# A minibinder against a Providencia FimD/PapC C-terminal domain

The surface this binder covers is a set of strands and adjoining loops on a FimD/PapC C-terminal domain-containing protein from Providencia. It mixes hydrophobic side chains with glycines and a few polar groups.

Target sequence: MVYNVKRSNNKPLPFGANVTDQKGEAIGIVGQGGMVFISSEIATNAIITWNKGQCTFSLAAGNSKEVLCQ

Starting binder, 92 residues: MSLQDLININEKLLEEADELGARAVGRVGESFNMVIEFLKGSKKHHRLAEIRAMLKQAFLSEVKAASDSEARLVKISKDYIEALIESLRGLQ

The two are predicted to dock like this:
């Protein structure tokens, strides 16, 4: 699945950053242009972590709308 | 082949990308293949191979859109090499 994700501060998500679920399992990667690739069908939340920060967005509402990562 | 070996390979490829020009594209494709095969063999990370295959397809799509522009091909290559390095470091 591909999600379109935006940060609340409008700064770009770091290209290549790993994405995990709440258990710390790797479920995805940050692509270009606000795209986030997710391979989990059961996870409901995604955590993007990079050296300067982290944010969380919901997978539960689906990928038809842009999602906010806070 | 280790996770650190893959990081080192990609760091060297990043240094070489300007000299390689358009040839960097093929080298990045090879690097994706090495990373994907490494992940497929990993008990801990095998589910991530599909994600890297999706990222490889995005790379190939950008290469196709760049057509014959060597400058654009080098930039795309460097951007994707850097993303591979970042993602591999995140698995350490």
């Amino acid at each position: 699945m591909v999600y379109n994700v935006k940060r609340s501060n409008n700064k770009p998500l770091p290209f290549g950053a790993n994405v995990t679920d709440q258990k710390g399992e790797a479920i995805g990667i940050v692509g270009q242009g606000g795209m986030v690739f997710i391979s989990s069908e059961i996870a409901t939340n995604a955590i993007i972590t990079w050296n300067k920060g982290q944010c969380t967005f919901s997978l539960a509402a689906g990928n038809s709308k842009e999602v906010l990562c806070q | 082949m280790s996770l650190q070996d893959l990081i080192n390979i990609n760091e060297k490829l990043l240094e070489e990308a300007d000299e390689l020009g358009a040839r960097a594209v093929g080298r990045v494709g090879e690097s994706f293949n090495m990373v994907i095969e490494f992940l497929k063999g990993s008990k801990k990370h095998h589910r991530l191979a599909e994600i890297r295959a999706m990222l490889k397809q995005a790379f190939l799509s950008e290469v196709k859109a760049a057509s014959d522009s060597e400058a654009r091909l080098v930039k795309i290559s460097k951007d994707y090499i850097e993303a591979l390095i970042e993602s591999l470091r995140g698995l350490q």

All structures and binding outcomes here are computed, and none has been measured.

From the binder's helix 3, Leu48 rests on target Ala26, Ile51 on target Gly28, Ile29 and Ser39, Arg52 on target Ile29, and Met54 on target Phe37. Binder Leu55 joins Tyr80 and Ala83 of helix 4 around target Phe15. Binder Glu86 lies against target Gly16, while its neighbour Ser87 touches target Ile29 and hydrogen-bonds through its backbone to target Gly16 and Asn18.

## The face against target Phe15 and Ile29

I51Q with S87L, applied to the starting binder, yields a much looser predicted complex. The mutant has no reliable placement, so its contacts are unknown. Glutamine may be too polar beside target Ile29, or leucine too bulky where the backbones meet.

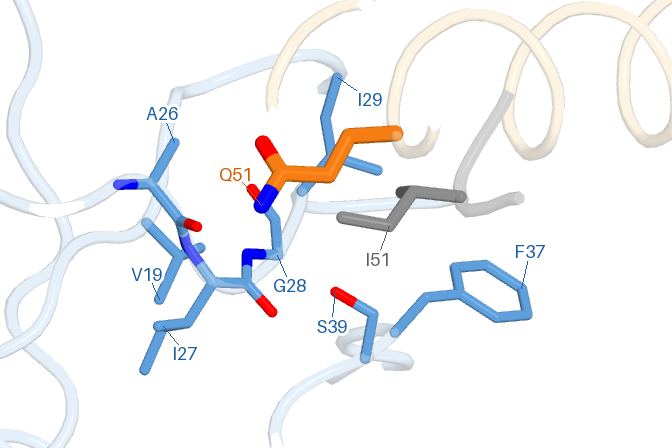
I51Q near target Gly28, Ile29 and Ser39, with the old side chain gray, the new one orange and target residues blue. Each close-up shows one of several predicted models, with close polar atoms joined by dashes; the discussion ignores those that don't recur across predictions.

Introduced together, A83H and L91E are a major setback for predicted binding, and no convincing pose emerges. Histidine may crowd target Phe15 where alanine fits, while glutamate puts a charge where binder Leu91 only grazes target Asn18.

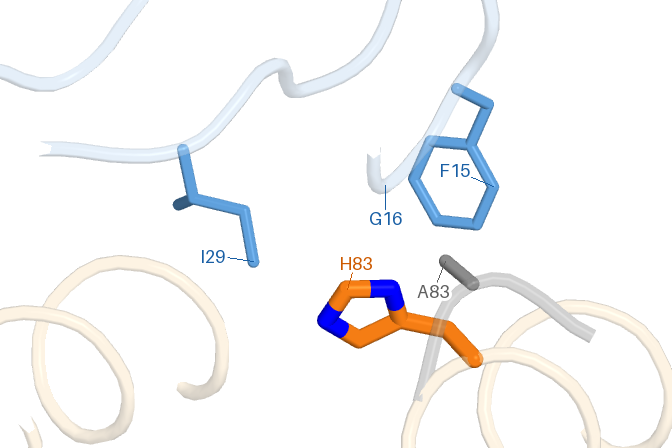
A83H beside target Phe15, Gly16 and Ile29.

Modelling suggests that A83Q with S87H greatly hinders recognition of the target. The binder's position becomes uncertain. Both changes enlarge small residues, which could hold helix 4 too far out to hydrogen-bond with target Gly16.

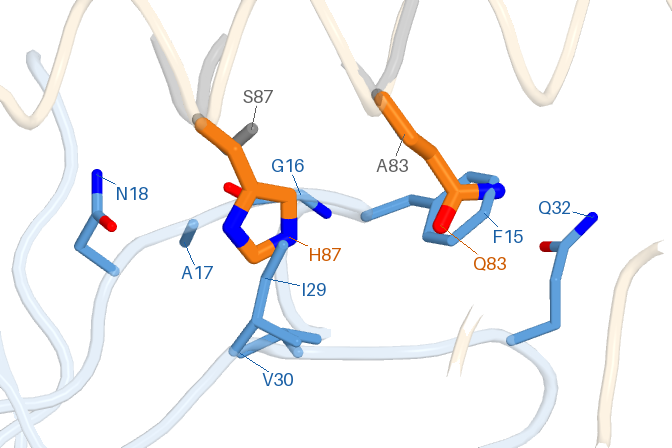
A83Q and S87H laid onto the earlier pose, near target Phe15, Gly16 and Asn18.

Next come M54F and A83H, and predicted binding worsens sharply. Rings replace a flexible methionine against target Phe37 and a methyl group against target Phe15. Crowding is plausible, but I have no dependable structure and cannot separate the two changes.

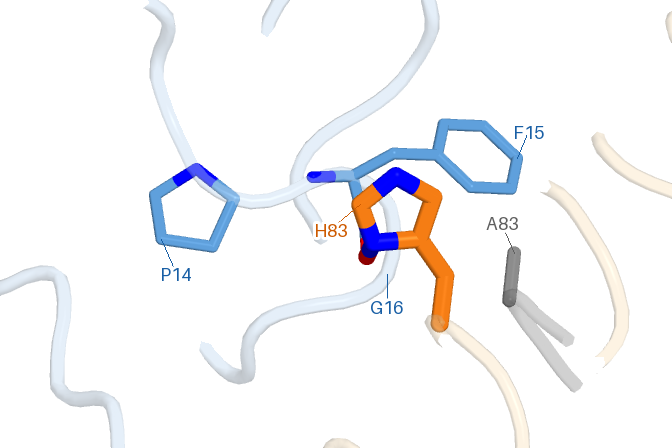
A83H with target Pro14, Phe15 and Gly16.

The mutant with R52L and L55W has much lower computed affinity, again without a settled pose. Tryptophan may be too large beside target Phe15, and leucine may not reproduce arginine's contact with target Ile29. The starting binder remains the best design so far.

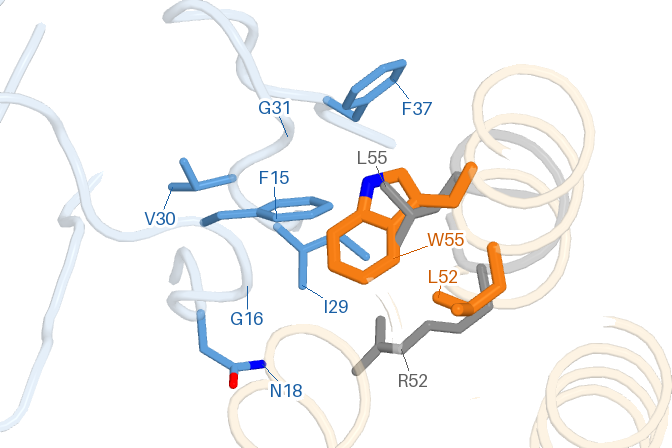
R52L and L55W among target Phe15, Asn18, Ile29 and Phe37.

## Around target Gly28 and Asn18

Carrying I51P and L91F, the binder is predicted to be much stronger. Binder Pro51 keeps target Gly28 and Ser39 but trades Ile29 for Phe37, and binder Phe91 lies against target Asn18, which leucine hardly reached. Binder Arg47 and Arg52 gain hydrogen bonds to target Ser39 and Asn18, respectively. Compact proline may suit the flat surface over a glycine, though the credit belongs to the pair. Both changes are carried forward.

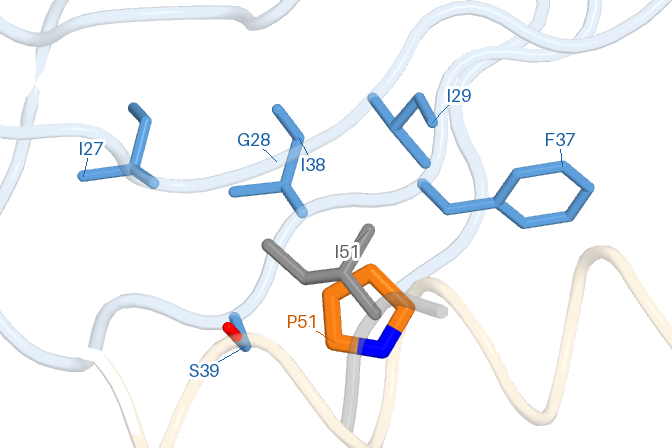
I51P over target Gly28, Ile29, Phe37 and Ser39.

F38E with L48M, applied to this new best design, yields a looser modelled complex. Binder Met48 adds target Gly28 to leucine's contacts with Ala26 and Ile27, while binder Pro51 shifts from target Phe37 to Ile29. Binder position 38, in helix 2, has no lasting target contact either way, so glutamate might instead disturb the fold. Neither change is kept.

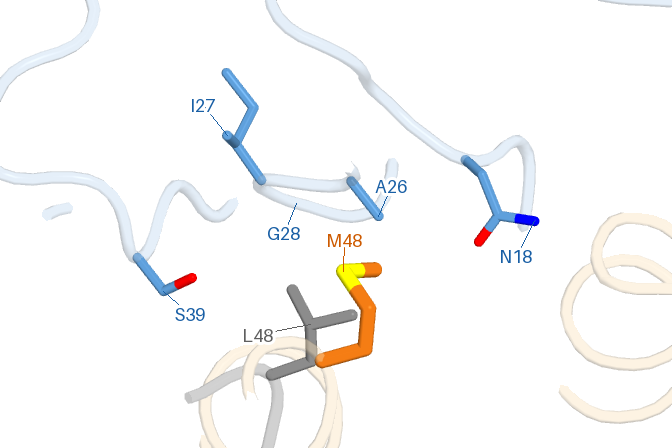
L48M beside target Ala26, Ile27 and Gly28.

Introduced together, M54W and S87N are a setback for predicted binding. Binder Trp54 keeps target Phe37 but exchanges Val2 for Met1. Binder Asn87 still hydrogen-bonds to target Gly16 and Asn18, yet the backbone-to-backbone bond disappears, as does binder Glu86's contact with Gly16. That close backbone approach may be hard to replace.

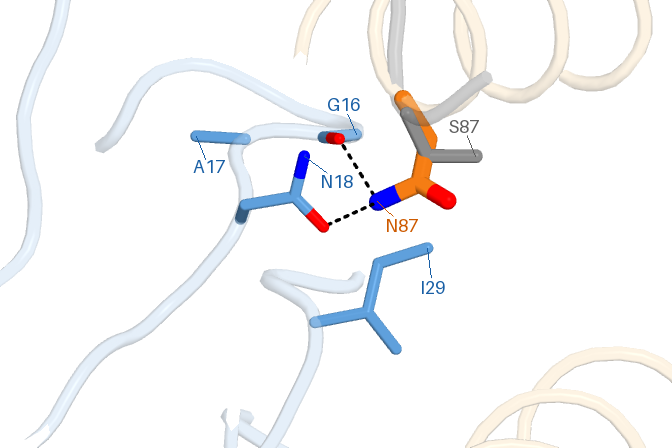
S87N with target Gly16, Ala17, Asn18 and Ile29.

Modelling suggests that L48M with R52V enhances recognition. Binder Met48 again reaches target Gly28, whereas Val52 gives up arginine's bond to target Asn18 and only brushes Ile29. Binder Arg47 swaps its bond to target Ser39 for a salt bridge with Glu25, and binder Glu50 gains hydrogen bonds to target Ser40. These gains presumably outweigh the losses, and they cast suspicion on F38E in the earlier pairing. L48M and R52V are both retained.

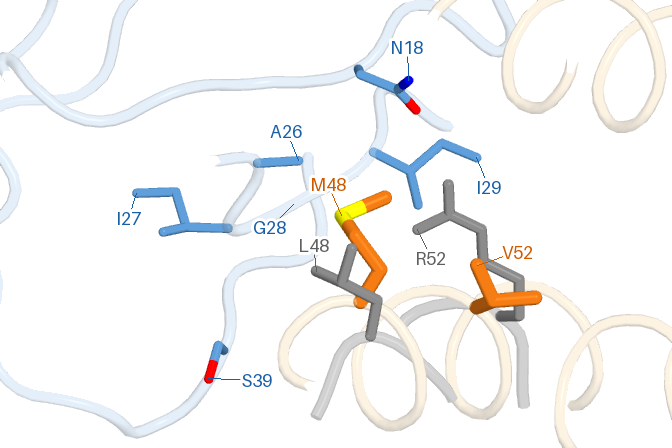
L48M and R52V along target Ala26, Ile27, Gly28 and Ile29.

## The patch around target Phe37

With E50D and L55Q, predicted binding worsens greatly, leaving no trustworthy pose. In the best design so far, binder Leu55 sits among target Phe15, Ile29 and Phe37, probably a poor place for an amide. The shorter aspartate may also fall short of target Ser40.

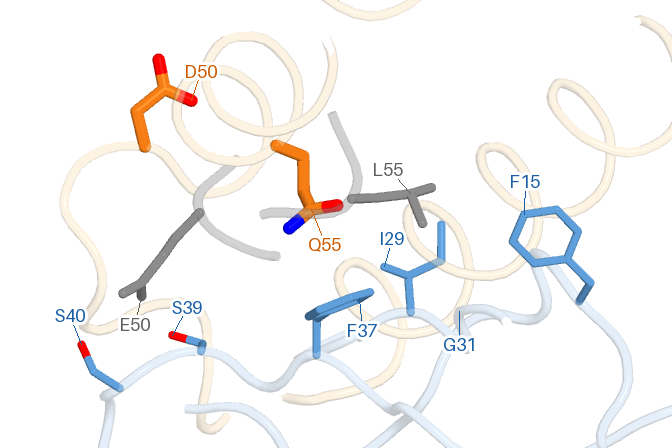
E50D and L55Q laid onto the earlier pose, near target Phe15, Ile29, Phe37 and Ser40.

The mutant with M54A and E86L is about neutral for computed affinity and is set aside. Binder Ala54 loses target Met1 and Val2 but keeps Phe37, while binder Leu86 touches target Ala17 as well as Gly16. Either both positions are tolerant or the effects cancel.

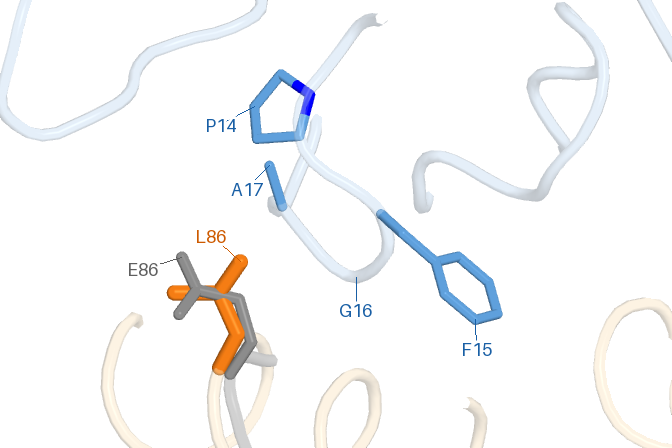
E86L beside target Phe15, Gly16 and Ala17.

Carrying L55E and Y80F, the binder is expected to be far weaker, and it cannot be placed reliably. Burying a charge among target Phe15, Ile29 and Phe37 seems the likelier cause, since binder position 80 keeps a ring to offer target Phe15.

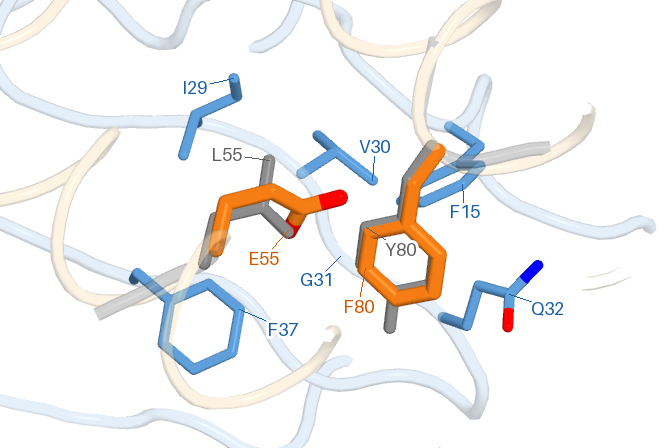
L55E and Y80F laid onto the earlier pose, near target Phe15, Ile29 and Phe37.

M48L with P51I, restoring two starting residues, yields a much looser predicted complex. Binder Leu48 loses steady contact with target Ala26, Ile27 and Gly28, and binder Ile51 returns to target Ile29 at the expense of Phe37 and Ile38. Binder Glu50 moves from target Ser40 to Ser39. Together, methionine and proline appear to seat helix 3 in a way that binder Phe91, still present, cannot make up for.

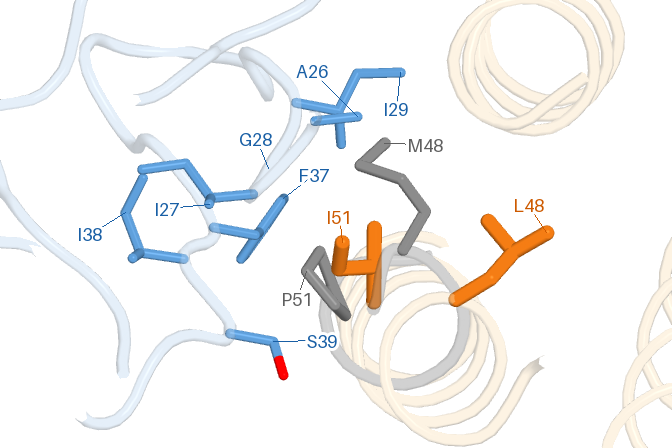
M48L and P51I over target Ala26, Gly28, Ile29 and Phe37.

## The rim and the scaffold behind it

Introduced into the best design so far, E16Q and D68G are an improvement for predicted binding. Neither binder position, in helix 1 and a loop respectively, holds a target contact before or after. Binder Glu50 switches from target Ser40 to Ser39, and binder Pro51 loses target Ile38. These contacts do not explain the gain, though reduced negative charge or a freer loop might. Both changes stay.

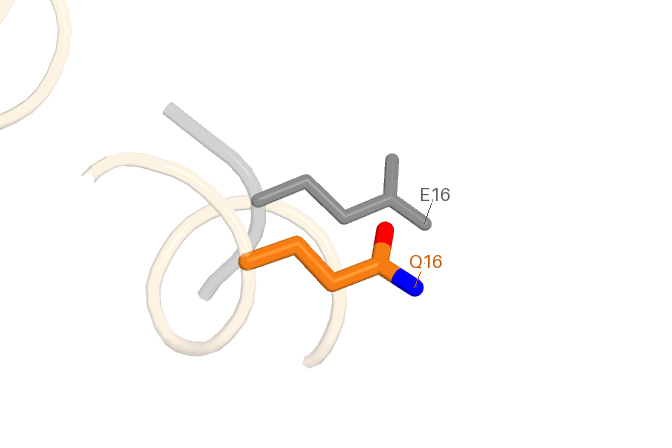
E16Q on the binder, with no target residue close enough to draw.

Modelling suggests that D79N with F91Y leaves recognition about the same, so neither is adopted. Binder residue 79 only skims target Phe15 and Gln32 as acid or amide, and either ring at binder position 91 rests on target Asn18.

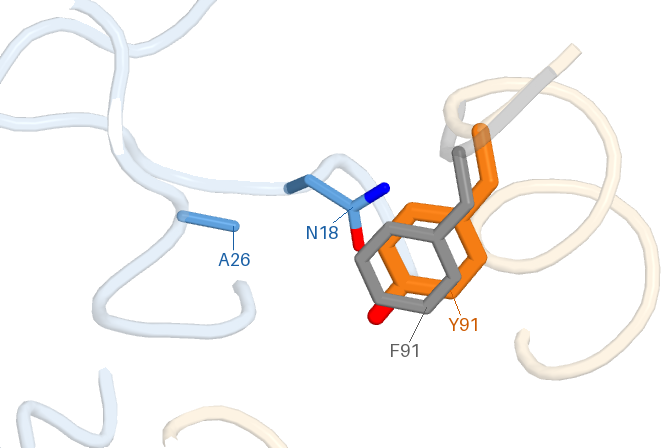
F91Y with target Asn18 and Ala26.

## The target's Phe15 and Glu25 loops

With L55F and A83L, computed binding falls steeply, and the complex has no well-defined arrangement. Both changes add bulk where the original side chains already meet target Phe15, so they probably overfill that space.

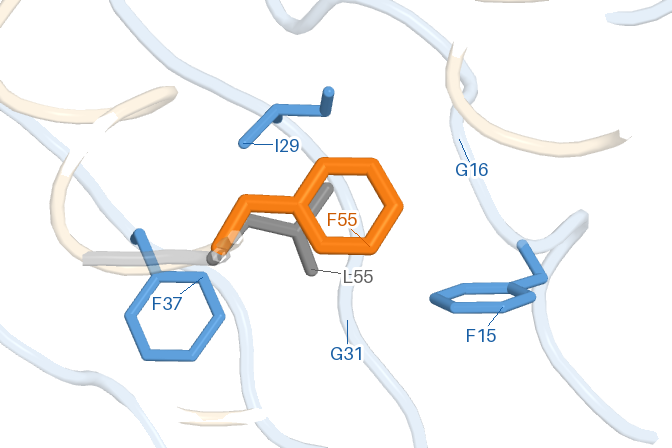
L55F laid onto the earlier pose, among target Phe15, Ile29 and Phe37.

The mutant with R47K and F91Y is roughly neutral for predicted affinity and is not kept. Binder Lys47 preserves the salt bridge to target Glu25 and also lies against it, binder Tyr91 stays on target Asn18, and binder Glu50 loses its hydrogen bond to target Ser39. Conserving the charge and the ring seems sufficient.

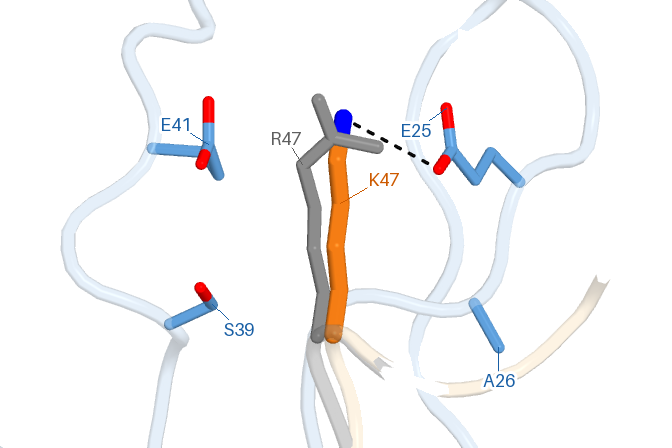
R47K near target Glu25, Ala26 and Ser39.

## The whole interface

The best design overall carries E16Q, L48M, I51P, R52V, D68G and L91F. It is predicted to bind far better than the start, with a confidently modelled interface.

Final sequence: MSLQDLININEKLLEQADELGARAVGRVGESFNMVIEFLKGSKKHHRMAEPVAMLKQAFLSEVKAASGSEARLVKISKDYIEALIESLRGFQ

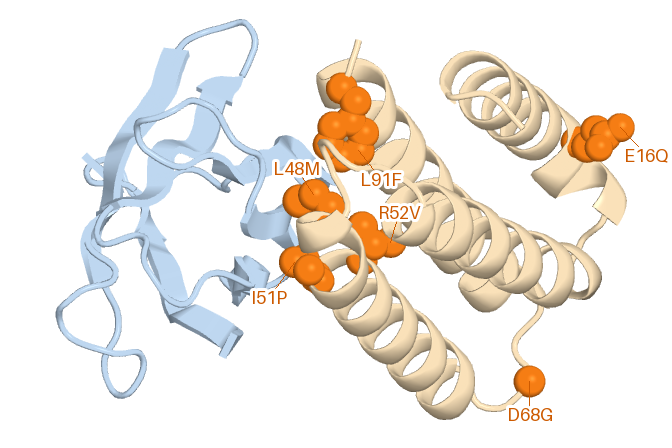
The final complex, with the target pale blue, the binder pale orange and side chains that differ from the start as orange spheres.

The predictions favor a hydrophobic centre of modest bulk, though every mutant pairs two changes, so single-residue preferences are inferences. On binder helix 3, that means leucine at 55 among target Phe15, Ile29 and Phe37, proline at 51 over target Gly28, and methionine at 48 along target Ala26 to Gly28. On helix 4, it means small residues: Ala83, alongside Tyr80, against target Phe15, and Ser87 where the backbone bonds to target Gly16.

At the rim, the favored designs offer a positive charge at 47 for target Glu25, glutamate at 50 for target Ser39 or Ser40, and an aromatic ring at 91 for target Asn18. Binder positions 54, 79 and 86 seem to allow some latitude, although both mutants with a ring at 54 fare worse. The predictions argue most consistently against polar, charged or aromatic residues at 55 and larger side chains at 83 or 87.